# Mutating an antibody against an addiction module killer protein

An arginine sits on a helix of the addiction module killer protein, offering both a positive charge and a long side chain to pack against. The site continues from this helix through a charged loop and onto several strands. Our binder is an antibody Fv, with residues numbered sequentially along each chain shown.

Target: MVVTFEKEYLRDLYEKGISPDKKHRFQPEIIKNYIRRIKTLEEADEIEDLFSINSLNYEILTGDKQGISSIRVNNQYRIEFTVTHQESEPVITVCNILELSNHYK

Starting design: VH: EVQLVQSGAEVKKPGSSVKVSCKASGGSSSRYEISWVRQAPGQGLEWMGGILPSIGFANYAQKFQGRVTITADESTSTAYMELSSLRSEDTAVYYCARFDIYYDYNSNSWGQGTLVTVSS VL: NFMLTQPHSVSESPGKTVTISCTRSSGSIERGGVYWYQQRPGSAPTTVIYRNNDRPSGVPDRFSGSIDSSSNSASLTISGLKTEDEADYYCQSKEIGKFIYVFGGGTKLTVL

Folding the sequences together gives this model.
């Protein structure tokens, strides 16, 4: 699938392994797992490929974030993203990364 | 610093199609989107759709879904908007606009506009 | 799908301050972001505010933006008003997590 980033820090974490944005500083292990998760999204052919990967804990969020997809980075962090499918040429599925968020749910 | 140059004005009959081009020159970023915005005489700005040229991903306003097709040729730095089944109410100035995805406004610009007149 | 509502017109005297509002009907205006455009008669629009309160190079600091999350609205404030500020002003916001944009109806600023 194609991955895009809603915010610059999300792209910088993936491409550079660091974020110059002081508001978005993460421990090295979280950054490493984030990068691995983004690579998993890129390598997958369709969203359903994620369902069999138990460590991702793929889910669609509810409430205020209804329709937003989530995969886990660890026990504290998740990647939140939207999935959009274009049916016309080129036929592509885009995962747009919204946030690397800390959650306790 | 980025300049957007659009194709010239067109006069069209109802039921026909129009294809407007938007060529970018200057700048060097490939991380941008091209939007198409129209303005009928004496009216406000109306977003029609846009494209991420690097991947060919296009989105459309619901009002134009099924009538508008937006494409890009990254090798020529040119985006295209085609509007089909033209009506008199489609008479407008059509603008292209470039936005850097990460809000680098030194690369942001608007084309000069293309007048499309639909008359019988 | 959401709408952005702007006053149809505003007016103020040179040297004074004017504020133009932009209210979003659904979804967070803060998360969707707000852009402001100026359009003089016969000209293409130009950007005066992006990312809620950032100014492009060449836009005077008397142009400022703000967000009020409680009313789900944004404002463009122009201080030290000049006759050349007379124009139409549009707000724009996007659907969160999508590449879909909406313009407000526009506000005609008259400088008297």
């Amino acid at each position: 699938m194609v991955v895009t980033f809603e915010k610059e820090y999300l792209r910088d974490l993936y491409e550079k392994g660091i974020s110059p944005d002081k508001k978005h500083r993460f421990q090295p292990e979280i950054i490493k797992n984030y990068i691995r998760r983004i690579k998993t999204l890129e390598e997958a052919d369709e969203i359903e490929d994620l369902f069999s990967i138990n460590s991702l804990n793929y889910e669609i969020l509810t409430g205020d974030k209804q329709g937003i997809s989530s995969i886990r980075v660890n026990n504290q962090y998740r990647i939140e993203f939207t999935v959009t499918h274009q049916e016309s040429e080129p036929v592509i599925t885009v995962c747009n990364i919204l946030e690397l968020s800390n959650h306790y749910k | 610093e980025v300049q957007l140059v659009q194709s010239g004005a067109e006069v069209k009959k109802p039921g026909s199609s129009v294809k407007v081009s938007c060529k970018a020159s200057g700048g060097s970023s490939s991380r941008y989107e091209i939007s198409w915005v129209r303005q009928a005489p004496g009216q406000g700005l109306e977003w029609m759709g846009g494209i991420l040229p690097s991947i060919g991903f296009a989105n459309y306003a619901q009002k134009f879904q099924g009538r508008v097709t937006i494409t890009a040729d990254e090798s020529t730095s040119t985006a295209y908007m085609e509007l089909s089944s033209l009506r008199s109410e489609d008479t407008a100035v059509y603008y292209c606009a470039r936005f850097d995805i990460y809000y680098d406004y030194n690369s942001n610009s608007w084309g000069q506009g293309t007048l499309v007149t639909v008359s019988s | 799908n959401f709408m952005l509502t702007q006053p149809h017109s505003v007016s103020e005297s040179p040297g004074k301050t004017v504020t133009i509002s932009c209210t979003r009907s659904s979804g967070s205006i803060e998360r969707g972001g707000v852009y402001w455009y100026q359009q003089r008669p016969g000209s293409a629009p130009t950007t005066v505010i992006y990312r809620n309160n950032d100014r492009p190079s060449g836009v005077p600091d008397r142009f400022s933006g703000s967000i009020d999350s409680s009313s789900n609205s944004a404002s463009l404030t122009i201080s030290g008003l000049k006759t050349e500020d007379e124009a139409d002003y549009y707000c724009q916001s996007k659907e969160i997590g999508k590449f879909i944009y909406v313009f407000g109806g526009g506000t005609k600023l008259t400088v008297l």

Nothing here is measured: every structure and outcome comes from a computational prediction.

In the starting model, heavy CDR-H1 and CDR-H3 meet that arginine, target R11. Heavy CDR-H2 lies across the strands, while light CDR-L3 reaches target E6, T82 and N96. Each step makes one mutation in the reference, the best design so far.

## Step 1: heavy Y102D

Heavy Y102D scores far below the reference. The tyrosine, in CDR-H3, packs against target K7, E8 and R11 and hydrogen-bonds to R11. Aspartate could in principle pair with a positive neighbor, but the variant has no reliable pose. Losing the broad ring probably costs more than the charge offers.

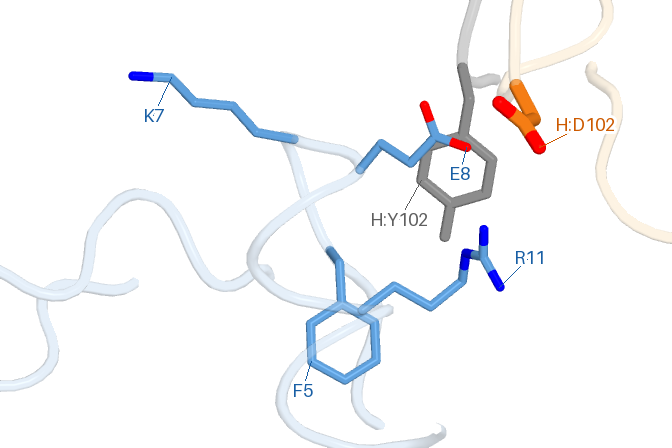
Heavy Y102D laid onto the reference pose near target F5, K7, E8 and R11, with the old side chain gray, the new one orange and target residues blue. In every panel, a dashed line is a polar contact in that particular model; only those that persist from model to model count as bonds in the text.

## Step 2: heavy F57V

Heavy F57V is predicted to bind much worse. In CDR-H2, the phenylalanine covers a strand patch formed by target T84, Q86, I92 and V94. Valine is hydrophobic too, but likely too short to span it, and the model cannot place the variant with confidence.

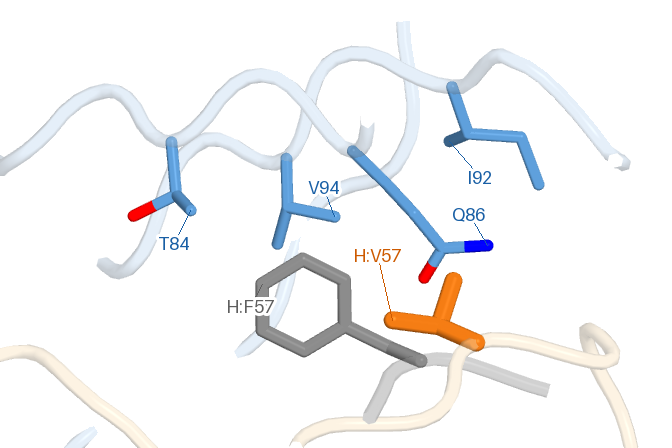
Heavy F57V beside target T84, Q86, I92 and V94.

## Step 3: light F99L

Light F99L is a far poorer predicted binder. The CDR-L3 ring rests against target N96, whereas leucine leaves the docking uncertain. A flat aromatic face may suit the planar asparagine amide better than a branched chain does.

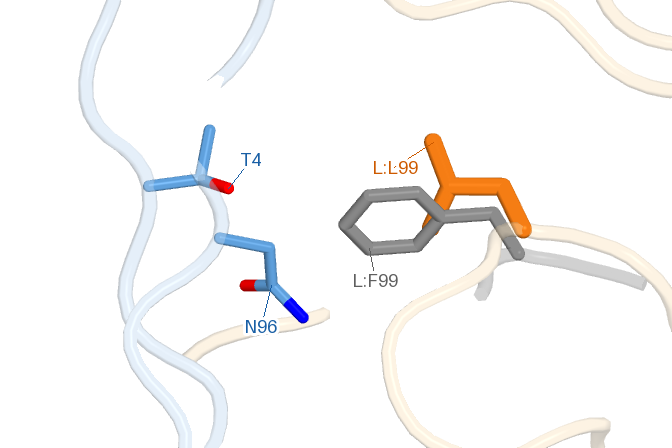
Light F99L with target T4 and N96.

## Step 4: heavy A58Y

Heavy A58Y is predicted to impair binding severely. This CDR-H2 alanine hydrogen-bonds to target Q86 through its backbone, a contact that needs no large side chain. Tyrosine yields no dependable complex, perhaps because its bulk pushes that backbone out of place.

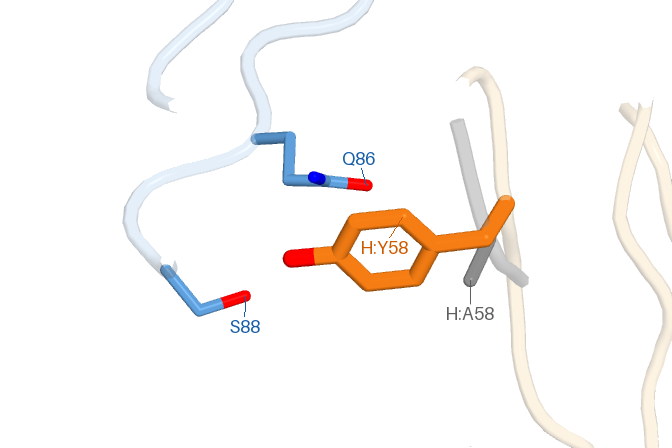
Heavy A58Y overlaid on the reference pose near target Q86 and S88.

## Step 5: heavy R31Y

Heavy R31Y also scores far below the reference. The CDR-H1 arginine packs against target R11 despite their like charges. Tyrosine would remove that repulsion, yet no convincing pose emerges. The arginine's reach or charge may be useful in ways these contacts do not show.

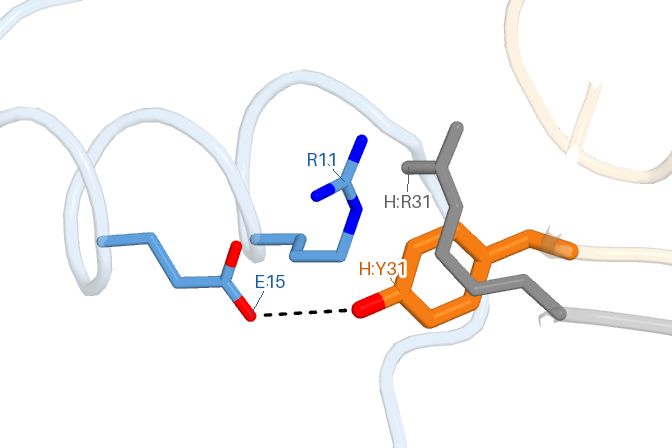
Heavy R31Y near target R11 and E15.

## Step 6: heavy Y102R

Heavy Y102R is predicted to bind far worse. It replaces the ring lying against target K7, E8 and R11 with a flexible, positive chain, and the binder's placement becomes unreliable. Since both charges fare badly here, the missing ring is the likelier cause.

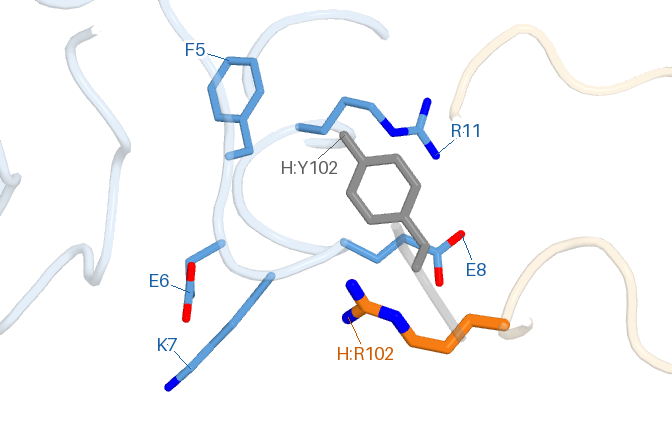
Heavy Y102R laid onto the reference pose among target F5, E6, K7, E8 and R11.

## Step 7: heavy F57L

Heavy F57L makes a much poorer predicted binder. Leucine comes closer than valine to phenylalanine's size, but still gives no trustworthy pose. The patch around target I92 and V94 seems to need more than hydrophobicity.

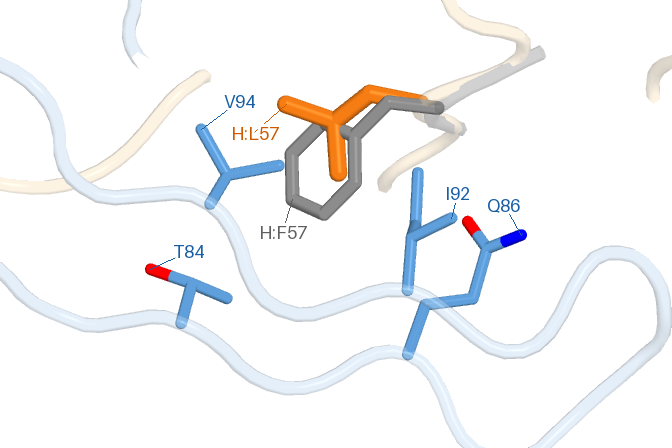
Heavy F57L superimposed on the reference pose at target T84, Q86, I92 and V94.

## Step 8: heavy I55M

Heavy I55M sharply impairs predicted binding. The CDR-H2 isoleucine sits against target V2; with methionine, the model cannot settle on a complex. A stiff, branched side chain may fit this surface better than a longer, flexible one.

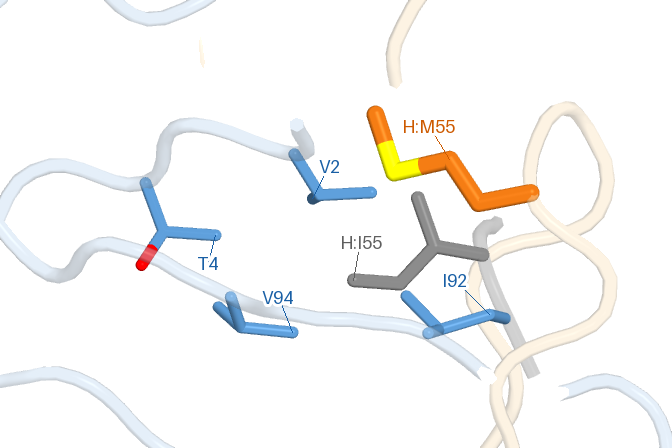
Heavy I55M with target V2, T4, I92 and V94.

## Step 9: heavy F57W

Heavy F57W scores far below the reference. Tryptophan keeps an aromatic face for target T84, Q86, I92 and V94, yet its variant cannot be placed reliably. The larger ring system presumably exceeds the space that phenylalanine fills.

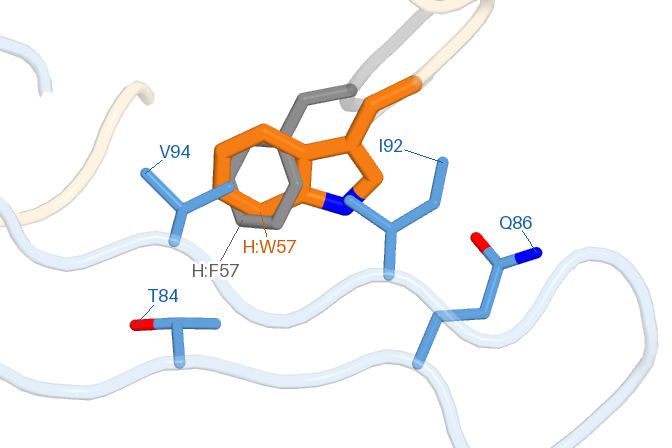
Heavy F57W next to target T84, Q86, I92 and V94.

## Step 10: heavy F57S

With heavy F57S, predicted binding is again much worse. Small, polar serine has little to replace the ring's packing on the strands, and the pose is uncertain. Smaller, aliphatic and larger replacements all lose, suggesting a close match to phenylalanine's shape.

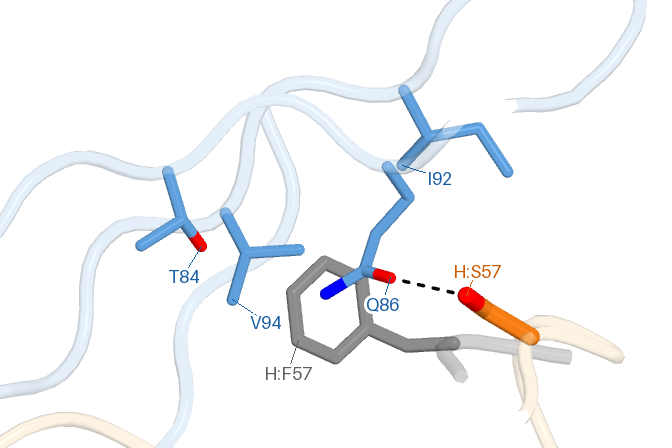
Heavy F57S with target T84, Q86, I92 and V94.

## Step 11: light G97N

Light G97N is a far poorer predicted binder. The backbone of this CDR-L3 glycine hydrogen-bonds to target T82 and N96. Asparagine gives no clear docking arrangement, possibly because a side chain blocks that close approach or changes the loop's turn. The starting design is still the reference.

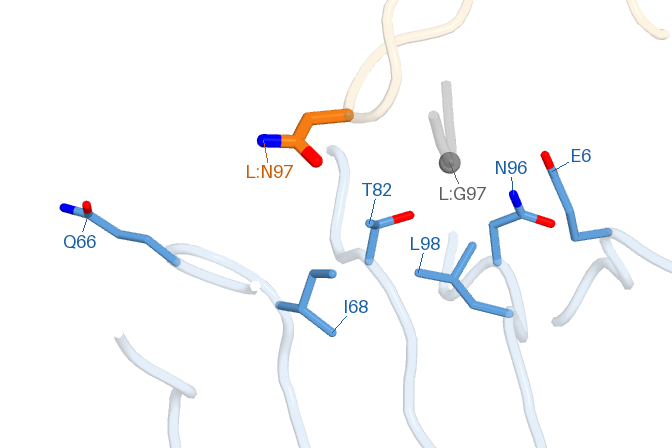
Light G97N overlaid on the reference pose near target E6, T82, N96 and L98.

## Step 12: light I96Y

Light I96Y is predicted to improve binding and becomes the reference. The CDR-L3 isoleucine has no lasting contact with the target, whereas tyrosine packs against target L98. Its longer reach plausibly bridges a gap. Elsewhere, heavy Y103 gains packing against target E8, which may also contribute.

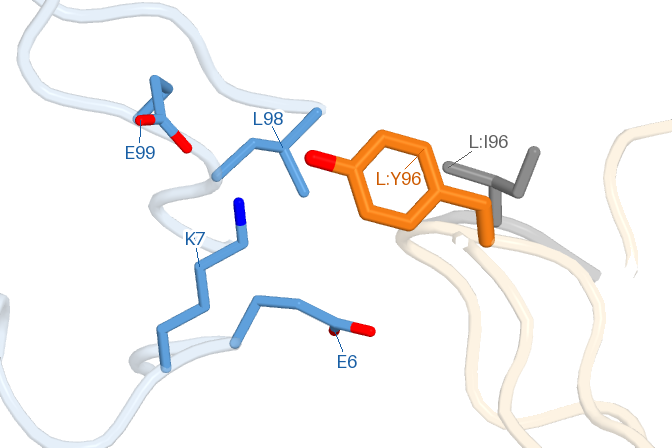
Light I96Y with target E6, K7, L98 and E99.

## Step 13: light K98Y

Light K98Y scores above the reference and is kept alongside light I96Y. The CDR-L3 lysine only grazes target N96, while tyrosine rests against target T82. A rigid ring probably offers a steadier packing surface. Heavy Y103 loses its contact with target E8, so the design can improve without it.

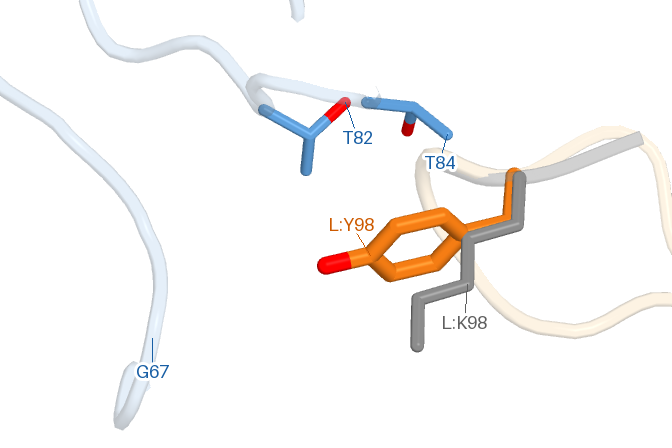
Light K98Y near target G67, T82 and T84.

## Step 14: light G97E

Light G97E is predicted to bind much worse. Glycine's backbone bonds to target T82 and N96 give way to a poorly defined complex. Repulsion from target E6 could play a part, but neutral asparagine also fares badly, pointing to crowding or backbone geometry.

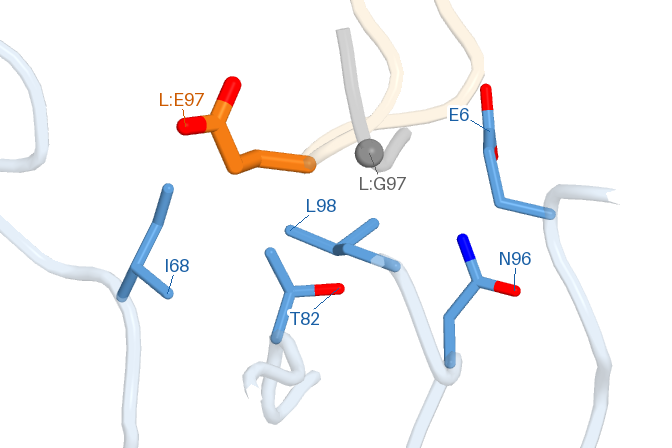
Light G97E laid onto the reference pose beside target E6, I68, T82, N96 and L98.

## Step 15: heavy S30D

Heavy S30D gives a better predicted binder and joins both light tyrosines in the reference. The CDR-H1 serine makes no consistent contact, but aspartate forms a salt bridge with target R11, a likely source of the gain. Meanwhile, light G97 adds a backbone hydrogen bond to target E6, and heavy I55 loses packing against target I92.

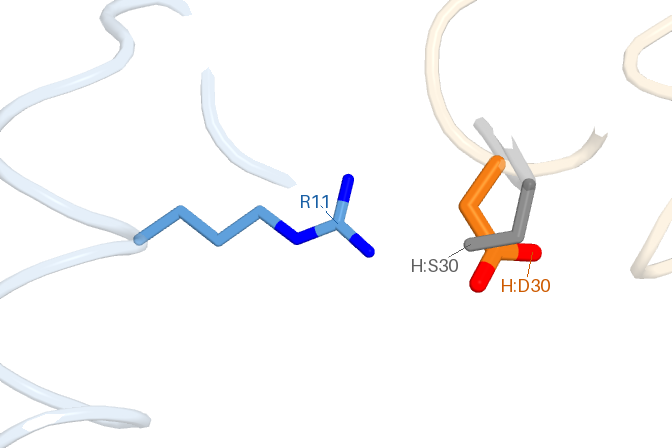
Heavy S30D beside target R11.

## Step 16: heavy L52T

Heavy L52T scores below the reference and is dropped. The CDR-H2 leucine just brushes target T4, and threonine holds no stable contact. So faint an interaction hardly explains the result; leucine may also support its own loop.

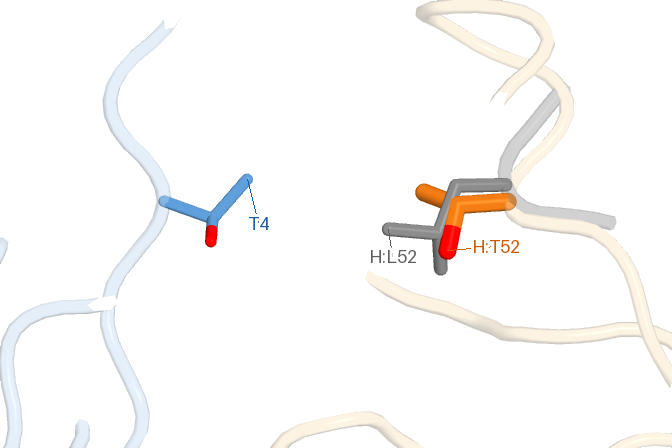
Heavy L52T near target T4.

## Step 17: heavy Y103S

Heavy Y103S is predicted to impair binding, so the reference stands. The CDR-H3 tyrosine has no persistent target contact, while serine packs against target E6 and hydrogen-bonds to its backbone, including through its own backbone. Heavy D104 also gains packing against target K7.

However, target E6 loses its packing with heavy Y102 and its hydrogen bond from light G97. The new contacts may be displacing more useful ones.

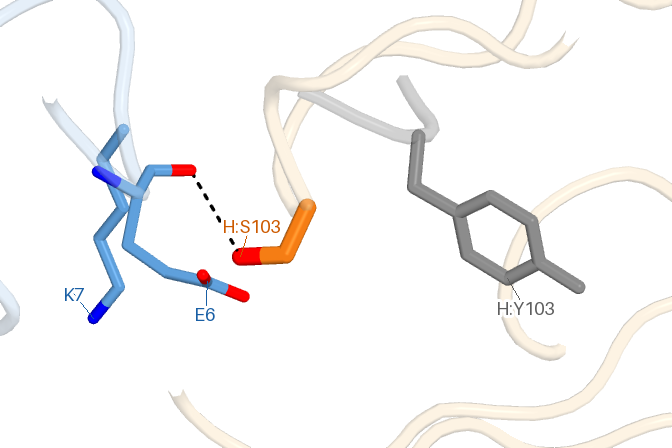
Heavy Y103S with target E6 and K7.

## The resulting design: heavy S30D + light I96Y + light K98Y

The best design carries these three mutations and scores far above the start, with a confidently predicted interface.

Final design: VH: EVQLVQSGAEVKKPGSSVKVSCKASGGSSDRYEISWVRQAPGQGLEWMGGILPSIGFANYAQKFQGRVTITADESTSTAYMELSSLRSEDTAVYYCARFDIYYDYNSNSWGQGTLVTVSS VL: NFMLTQPHSVSESPGKTVTISCTRSSGSIERGGVYWYQQRPGSAPTTVIYRNNDRPSGVPDRFSGSIDSSSNSASLTISGLKTEDEADYYCQSKEYGYFIYVFGGGTKLTVL

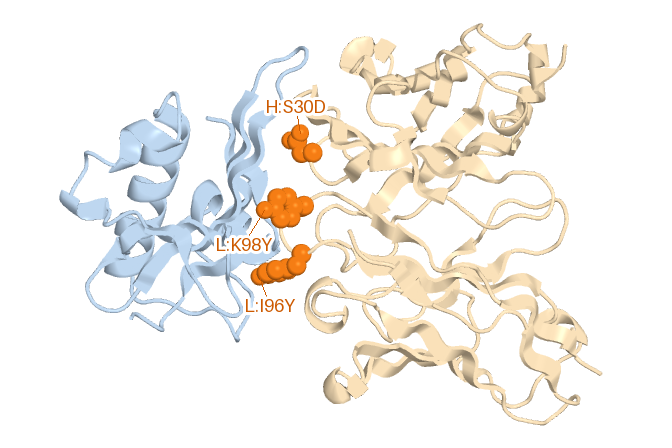
The whole final complex, with the target pale blue, the binder pale orange and the side chains of heavy S30D + light I96Y + light K98Y as orange spheres.

## What this target wants from a binder

On the strands, the predictions favor closely fitted hydrophobic shapes: heavy F57 over target T84, Q86, I92 and V94, heavy I55 against target V2, and light F99 against target N96. Small residues supply backbone hydrogen bonds, from heavy G56 and A58 to target Q86 and from light G97 to target E6, T82 and N96. Tyrosines flanking that glycine extend the packing, with light Y96 on target E6 and L98 and light Y98 on target T82.

Around the helix and loop, the predictions favor a ring amid complementary charges. In the final model, heavy Y102 lies along target F5 through E8. Salt bridges join heavy D30 to target R11, heavy R31 to target E8, and light K94 to target E6.

The predictions argue against replacing the established rings, even conservatively, adding bulk at heavy A58 or light G97, or shrinking heavy L52 and Y103 because they look idle. Every predicted gain here comes from giving a barely engaged position a side chain that suits the nearby target surface.